Designing an antibody Fv against glutaredoxin-2

The target is mitochondrial glutaredoxin-2 from Macrostomum lignano: TKFLCSQKIATMASGDTRNWIEEKIASNKVMMFSKSSCPFCTMAKKALDSCGIAYTVEEIEKRKDCSNIQDTLCSMTKSRTVPQVFINGKYIGGGTETKALADQGKLKALVNG

The starting Fv, with heavy and light chains each numbered sequentially, is: VH: QVQLVQSGAEVKKPGASVKVSCKASGYTFTRYAIHWVRQAPGQGLEWMGWIRPINNRTNFAQIFQGRVTLTRDTSISTAYMDLNRLKSDDTAVYYCARDRSKMGGPLNYAMDVWGAGTTVTVSS VL: DIQMTQSPSSLSASVGDRVTITCQASQDIIKFLNWYQQQPGKAPKLLIYDATSLETGVPSRFSGSGSGTDFTFTISSLQPEDIGTYYCQQSLDGRTFGGGTKLEIK

In silico complex, binder last:
């Protein structure tokens, strides 16, 4: 739907939010934007845990700028949902994609790359 | 136009060091990683390592650990590759190449824009 | 280390021919495989990324297929400007290039 990835929202007010997101994904080898009660976020965390991979999580549901963060992520990745998982500054997907890479035994190699 | 312009050819003796520069233009240098790849005469391509946009994080192929240093100067949009303790089999063309996916973009490590290469000759 | 075995090492073909080059990975690399062309005296050029995706500006006669360990690169109708060496490159664990396939035009 058009609501999900509006470039206008990200452009209008979000320079600081985009910079913050970029700093997080660049500073952390594995970075996840998450909501703590989200089942797909739990799926991603379990996948990473099962591979022994350290990761940084930003839980966004209680933040005043939660919607702005999701809108900015949408402009970057074409998805507004959580989780959004980044490895070495690059987007790999959400919970389903993270679990698939873990199940294939390939997630650790991507992290170490 | 997106370009990577590399420094000129170098002739070095065994034991010396070389520093190759790679100046970027036509895109936002700070949002893309730079890879370094070499090619010995008559041989294939060999990945050396890469340097990422923020915090100058680097990774190297195992055979280059301890001999190669990758740096960059964002004020002049230039990446550098330093190779020390040169040996004759380091004679090669050295390429810089831009990672196709900008920061936050889809994970892949394809190299979409390449410099023209810098010939380094190591001879006694 | 993931090794990439590329076949054939060289080949000659006529303009208009269909050309097929294969690349085999020593372990499952899913679709983390890229193809490059290097014309004589020039830097490599990205043709295909993620096994099947055609890079912008690359002619549609070039294509890639496969996943897992077996990958194929195809030129549907060979043109004179396609002379050069073609390399596959895995991007799952490190970045390993195949040995190359030298393509000559008869």
């Amino acid at each position: 739907t058009k609501f999900l990835c509006s470039q206008k929202i990200a452009t209008m007010a979000s320079g600081d939010t985009r910079n913050w997101i970029e700093e997080k994904i660049a500073s952390n080898k594995v970075m996840m934007f998450s909501k703590s009660s989200c089942p797909f976020c739990t799926m991603a965390k379990k996948a990473l845990d099962s591979c022994g991979i350290a990761y940084t999580v930003e839980e966004i549901e209680k933040r005043k700028d939660c919607s702005n963060i999701q809108d900015t992520l949408c402009s970057m990745t074409k998805s507004r949902t959580v989780p959004q998982v980044f490895i070495n500054g690059k987007y790999i997907g959400g919970g389903t994609e993270t679990k698939a890479l873990a199940d294939q035994g390939k997630l650790k190699a991507l992290v170490n790359g | 136009q997106v370009q990577l312009v590399q420094s000129g050819a170098e002739v070095k003796k065994p034991g010396a060091s070389v520093k190759v520069s790679c100046k970027a233009s036509g895109y936002t240098f700070t949002r893309y990683a730079i890879h370094w790849v070499r090619q010995a005469p008559g041989q294939g391509l060999e990945w050396m390592g890469w340097i990422r946009p923020i915090n100058n994080r680097t990774n190297f192929a195992q055979i280059f650990q301890g001999r190669v240093t990758l740096t960059r100067d964002t004020s002049i949009s230039t990446a550098y590759m330093d190779l020390n303790r040169l040996k004759s089999d380091d004679t090669a063309v050295y390429y810089c190449a831009r990672d196709r996916s900008k920061m936050g973009g889809p994970l892949n490590y394809a190299m979409d824009v390449w410099g023209a290469g810098t010939t380094v000759t190591v001879s006694s | 280390d993931i090794q990439m075995t590329q076949s054939p090492s060289s080949l000659s073909a006529s303009v208009g021919d269909r050309v097929t080059i294969t690349c085999q990975a020593s372990q499952d690399i899913i679709k983390f495989l890229n193809w490059y062309q290097q014309q004589p005296g020039k830097a490599p050029k990205l043709l295909i990324y993620d096994a099947t995706s055609l890079e912008t500006g690359v002619p549609s006669r070039f294509s890639g297929s496969g996943s897992g360990t077996d990958f194929t690169f195809t030129i549907s109708s060979l043109q004179p400007e396609d002379i050069g060496t073609y390399y596959c490159q895995q991007s799952l664990d490190g970045r390993t290039f195949g040995g190359g396939t030298k393509l000559e035009i008869k």

All structures and binding outcomes here are computed predictions, not laboratory measurements.

1. The first trial is heavy W50V/S101L/G104K. Trp50 rests against target Asn88, Ser101 contacts target Lys90, and Gly104 forms a backbone hydrogen bond with target Gly89. The variant's affinity is estimated to be far lower than the starting design's. The pose shifts, Val50 loses steady contact, and Lys104 bonds to target Met76 instead. Losing the Gly89 pairing may contribute.

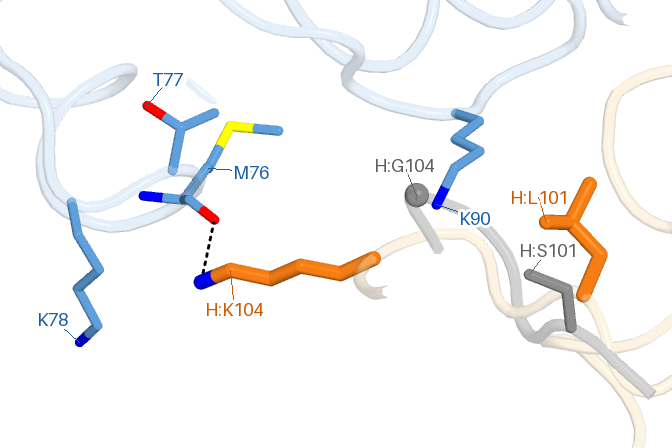
Heavy G104K/S101L near target Met76 and Lys90, with the old binder overlaid on the new pose, old side chains gray, new ones orange and target residues blue. In every panel, a dashed line is a polar contact in that particular model; a bond that most other predictions lack is treated as absent in the text.

2. In light D28W/I30N/R95F, the original Asp28 and Ile30 contact target Lys106, Ile30 also meets Gln104, and Arg95 grazes target Gly113. Predicted binding is judged much worse. The model cannot place the variant reliably, so contacts offer no explanation.

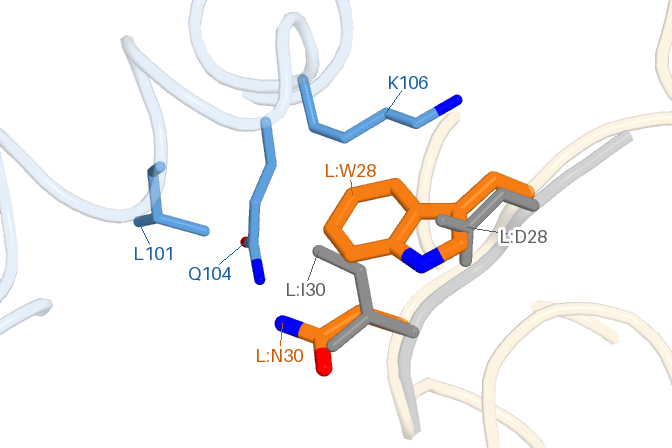
Light D28W/I30N overlaid on the earlier pose, near target Gln104 and Lys106.

3. Heavy G104R/Y109F replaces the glycine paired with target Gly89 and a tyrosine hydrogen-bonded to target Asn88. Predicted binding is much weaker, and no dependable pose emerges. Both Gly104 replacements accompany large losses, suggesting little room for a long side chain, though neither is tested alone.

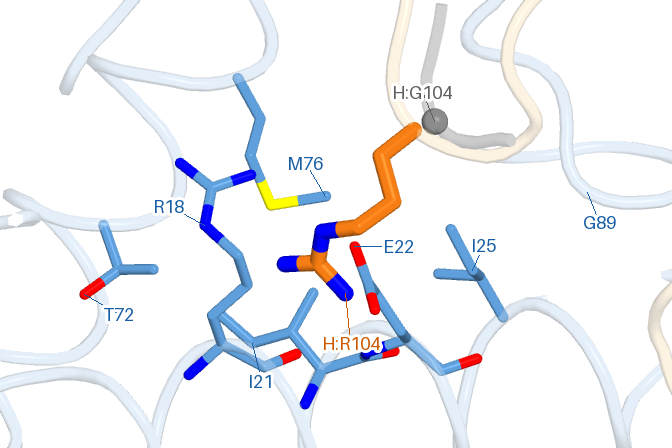
Heavy G104R overlaid on the earlier pose, among target Ile25, Met76 and Gly89.

4. Heavy N55F/G105M alters Asn55, which hydrogen-bonds to target Ser27, and Gly105, which pairs with the backbone of target Tyr91. Estimated affinity falls far below that of the best design so far. The pose is uncertain, but methionine may crowd the target strand.

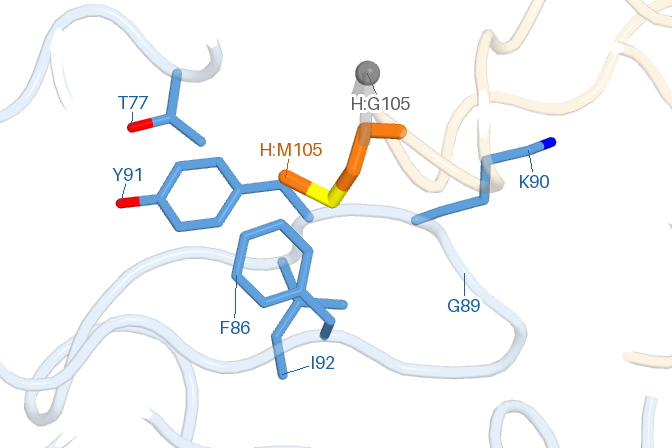
Heavy G105M overlaid on the earlier pose, beside target Phe86 and Tyr91.

5. Light D93E/R95Y changes Asp93, lying against target Ala109, and Arg95, at the fringe of target Gly113. Modelled binding is judged much worse. Glu93 keeps its contact, while Tyr95 has no steady partner. Heavy Asp99 loses its salt bridge to target Lys90, so the damage may be indirect.

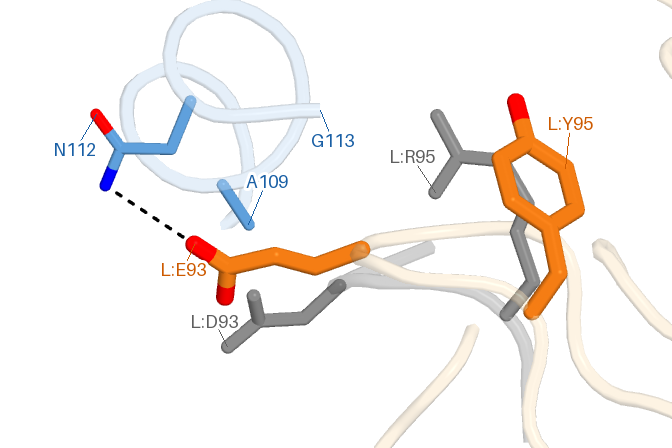
Light D93E/R95Y near target Ala109, Asn112 and Gly113.

6. Next comes heavy R52I/S101G/L107I. Arg52 hydrogen-bonds to target Asn88, Ser101 bonds to target Lys90, and Leu107 contacts target Ile87, Lys90 and Ile92. Predicted binding is stronger, and all three mutations are carried forward. Ile52 and Gly101 make only faint contact. Ile107 trades target Ile87 for Leu110 and retains a backbone bond to Tyr91. Its branched shape may suit this hydrophobic patch, although the credit cannot be divided.

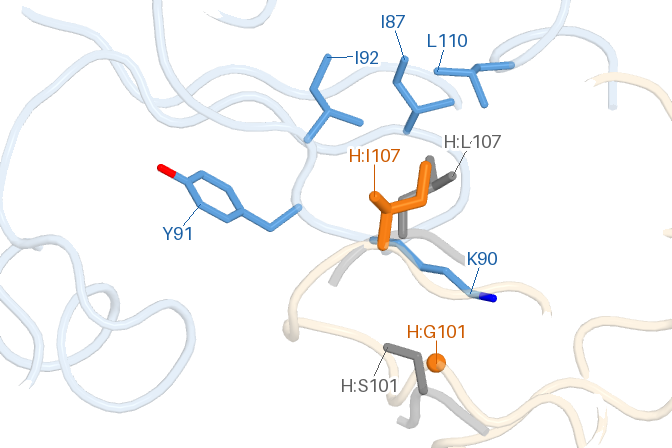
Heavy L107I/S101G beside target Lys90, Ile92 and Leu110.

7. Heavy I54Y with light F32M replaces residues touching target Ala26 and Leu110, respectively. Estimated affinity is close to that of the best design so far, which is retained. Tyr54 reaches target Glu22 and hydrogen-bonds to Glu23, while Met32 still covers Leu110. Added contacts need not bring a net gain.

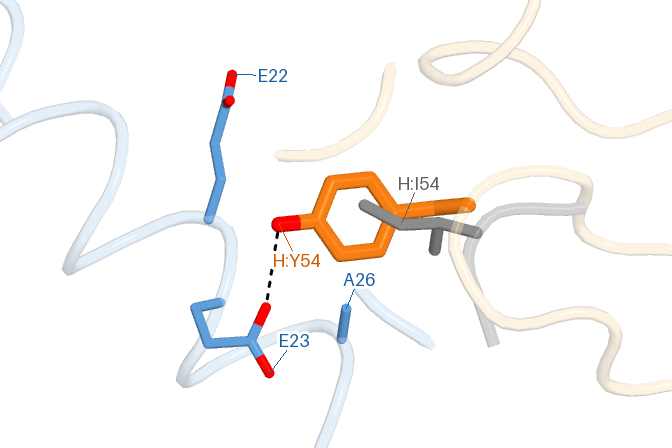
Heavy I54Y beside target Glu22, Glu23 and Ala26.

8. Heavy N55D is combined with light L92T. Asn55 now bonds to the backbone of target Ala26, and Leu92 spans target Lys106, Ala109 and Leu110. Predicted binding is judged much worse. Both new residues make only marginal contact. Aspartate lacks asparagine's side-chain hydrogen-bond donor, and the smaller, polar threonine probably covers the helix poorly.

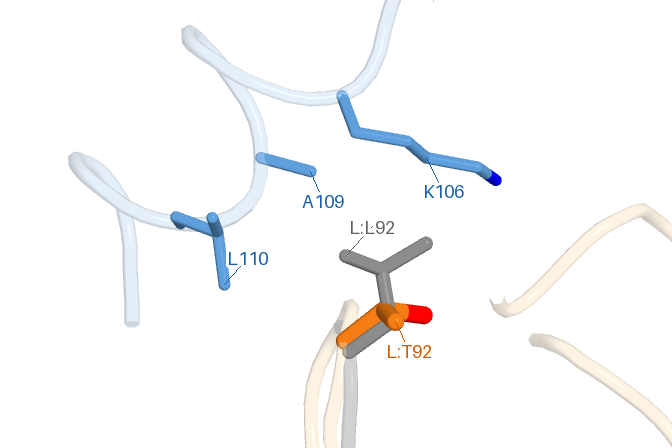
Light L92T facing target Lys106, Ala109 and Leu110.

9. Heavy M103L with light G94K changes Met103, against target Gly89, and Gly94, which skims target Gly113. Predicted binding is stronger, and both mutations are kept. Leu103 contacts target Glu22 and Ile25 as well as Gly89, and Lys94 settles against Gly113. Light Asp93 gains a hydrogen bond to target Asn112. A closer fit at either site could explain the improvement.

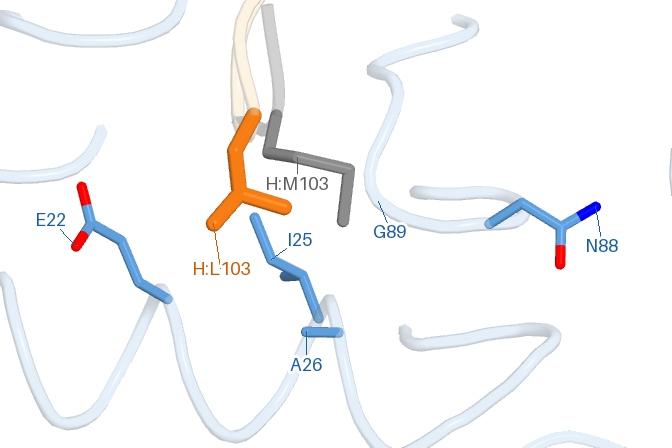
Heavy M103L among target Glu22, Ile25 and Gly89.

10. Heavy L103P/N108Y replaces that leucine and Asn108, whose backbone bonds to target Lys90. Estimated affinity is far lower than that of the best design so far. Tyr108 preserves the bond, but Pro103 merely brushes target Arg18. Proline probably cannot fill leucine's space and may distort CDR-H3.

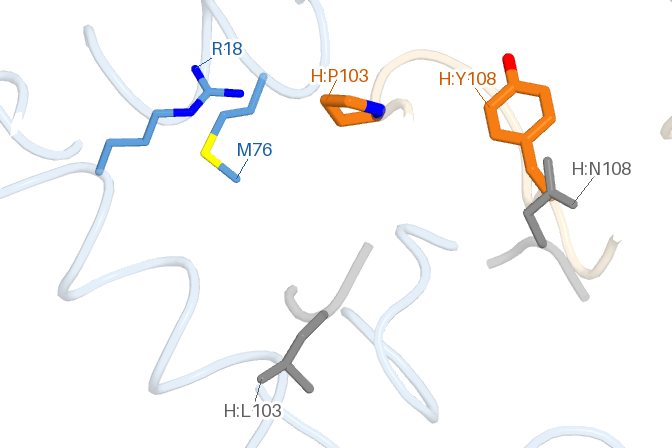
Heavy L103P/N108Y near target Arg18 and Met76, with the old binder overlaid on the new pose.

11. Heavy N55R/R57K changes two residues bonded to the backbone of target Ala26; Arg57 also contacts target Lys29 and Asn88. Modelled binding is judged equivalent, and neither mutation is adopted. Arg55 forms a salt bridge with target Glu23, and both new residues hydrogen-bond to target Ser27. The new polar contacts may simply offset the old.

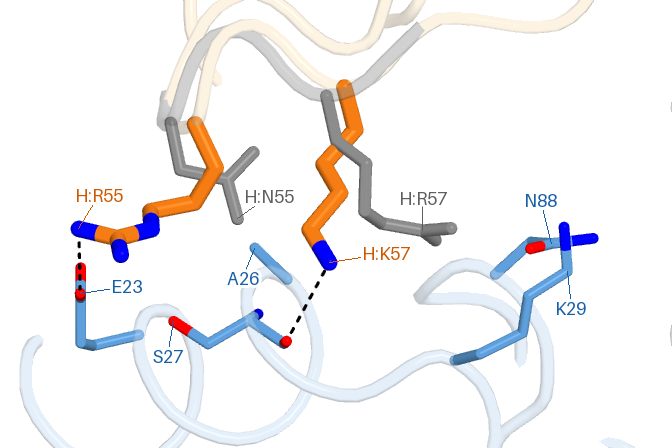
Heavy N55R/R57K near target Glu23, Ala26 and Ser27.

12. Heavy R31Y/Y109L alters Arg31, which forms a salt bridge with target Glu22 but lies near the positive Arg18, and Tyr109, now against target Lys90. Predicted binding is stronger, and both mutations are carried forward. Tyr31 hydrogen-bonds to Glu22, and Leu109 maintains the Lys90 contact. Relief of charge repulsion is a plausible reason, though the mutations are not separated.

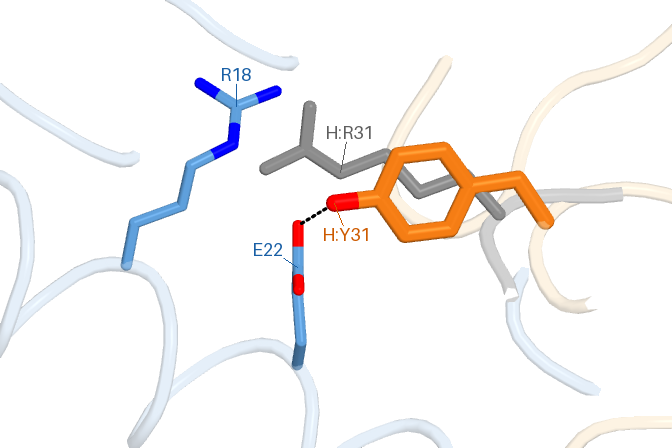
Heavy R31Y beside target Arg18 and Glu22.

13. In heavy W50Q/G105V, the original Trp50 now touches and hydrogen-bonds to target Gly113, and Gly105 pairs with target Tyr91. Estimated affinity is far below that of the best design so far. Both hydrogen bonds survive, but the ring's packing disappears, as do the bonds from light Lys94 and Arg95 to Gly113. Lost aromatic surface or crowding at heavy position 105 may be responsible.

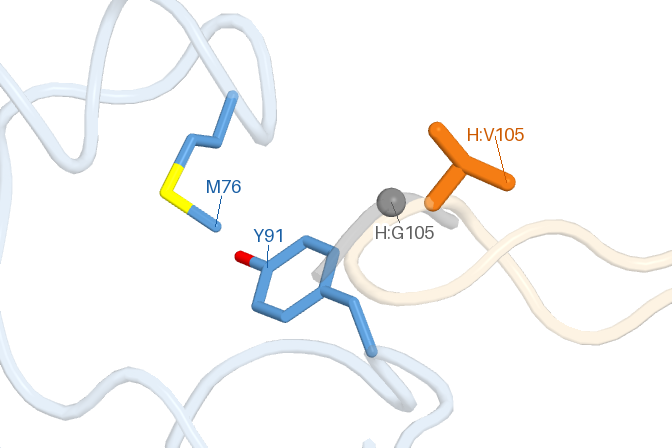
Heavy G105V near target Met76 and Tyr91.

14. Heavy R57F with light L92V changes Arg57, against target Lys29, and Leu92, across target Lys106, Ala109 and Leu110. Predicted binding is judged equivalent, so neither is kept. Phe57 touches Lys29 and Gly113, while Val92 holds Lys106 and Leu110. Comparison with threonine suggests that light position 92 prefers a nonpolar residue. Light Lys94 and Arg95 again lose their Gly113 bonds, which therefore seem dispensable.

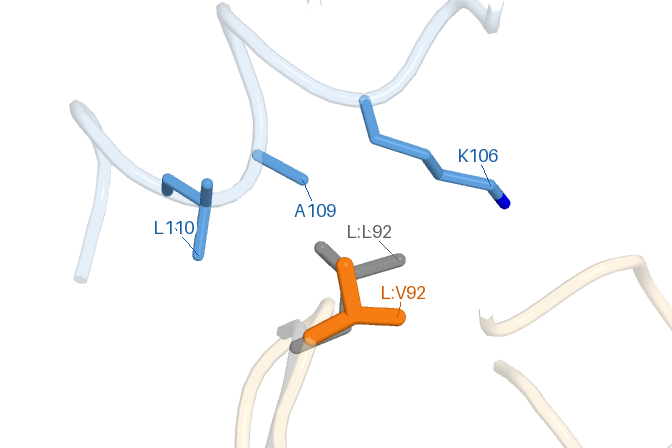
Light L92V facing target Lys106, Ala109 and Leu110.

15. Heavy P106I is paired with light F32P. Pro106 lightly contacts target Met76, Thr77 and Tyr91, and Phe32 covers target Leu110. Predicted binding is much weaker. Ile106 meets Thr77, but Pro32 has no steady contact. Uncovering Leu110, which methionine did not do, or altering the shape of either loop could account for this.

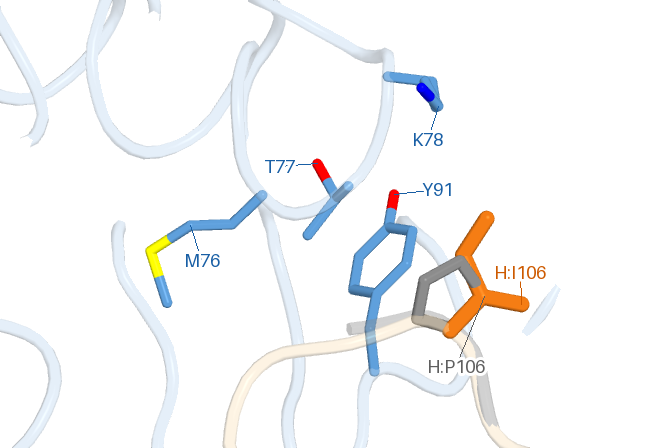
Heavy P106I near target Met76, Thr77 and Tyr91.

The best design overall comes from trial 12 and carries heavy R31Y/R52I/S101G/M103L/L107I/Y109L and light G94K. It is predicted to bind far better than the starting design, with a confidently modelled interface.

Its sequence is: VH: QVQLVQSGAEVKKPGASVKVSCKASGYTFTYYAIHWVRQAPGQGLEWMGWIIPINNRTNFAQIFQGRVTLTRDTSISTAYMDLNRLKSDDTAVYYCARDRGKLGGPINLAMDVWGAGTTVTVSS VL: DIQMTQSPSSLSASVGDRVTITCQASQDIIKFLNWYQQQPGKAPKLLIYDATSLETGVPSRFSGSGSGTDFTFTISSLQPEDIGTYYCQQSLDKRTFGGGTKLEIK

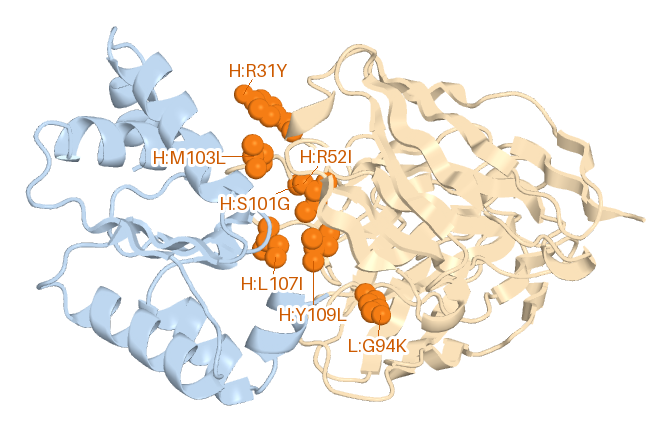
The final complex, with the target pale blue, the binder pale orange and the mutated side chains as orange spheres.

The predictions favor a CDR-H3 that pairs its backbone with target Gly89 and Tyr91 through glycines at heavy 104 and 105. Nonpolar residues flank these: heavy Leu103 against target Ile25, and heavy Ile107 against target Ile92. Target Lys90 takes a salt bridge from heavy Asp99 and packing from heavy Leu109.

On either side, they favor a neutral hydrogen-bonding residue at heavy 31 facing target Glu22, tryptophan at heavy 50 by target Gly113, and hydrophobic side chains at light 30, 32 and 92 along the target helix bearing Lys106 and Leu110. Heavy 54 and 57 appear more tolerant.

They argue against side chains at the paired glycines, proline at heavy 103 or light 32, aspartate at heavy 55, a small polar residue at light 92, and replacing light Arg95 with an aromatic. Because every trial combines mutations, each of these preferences remains an inference.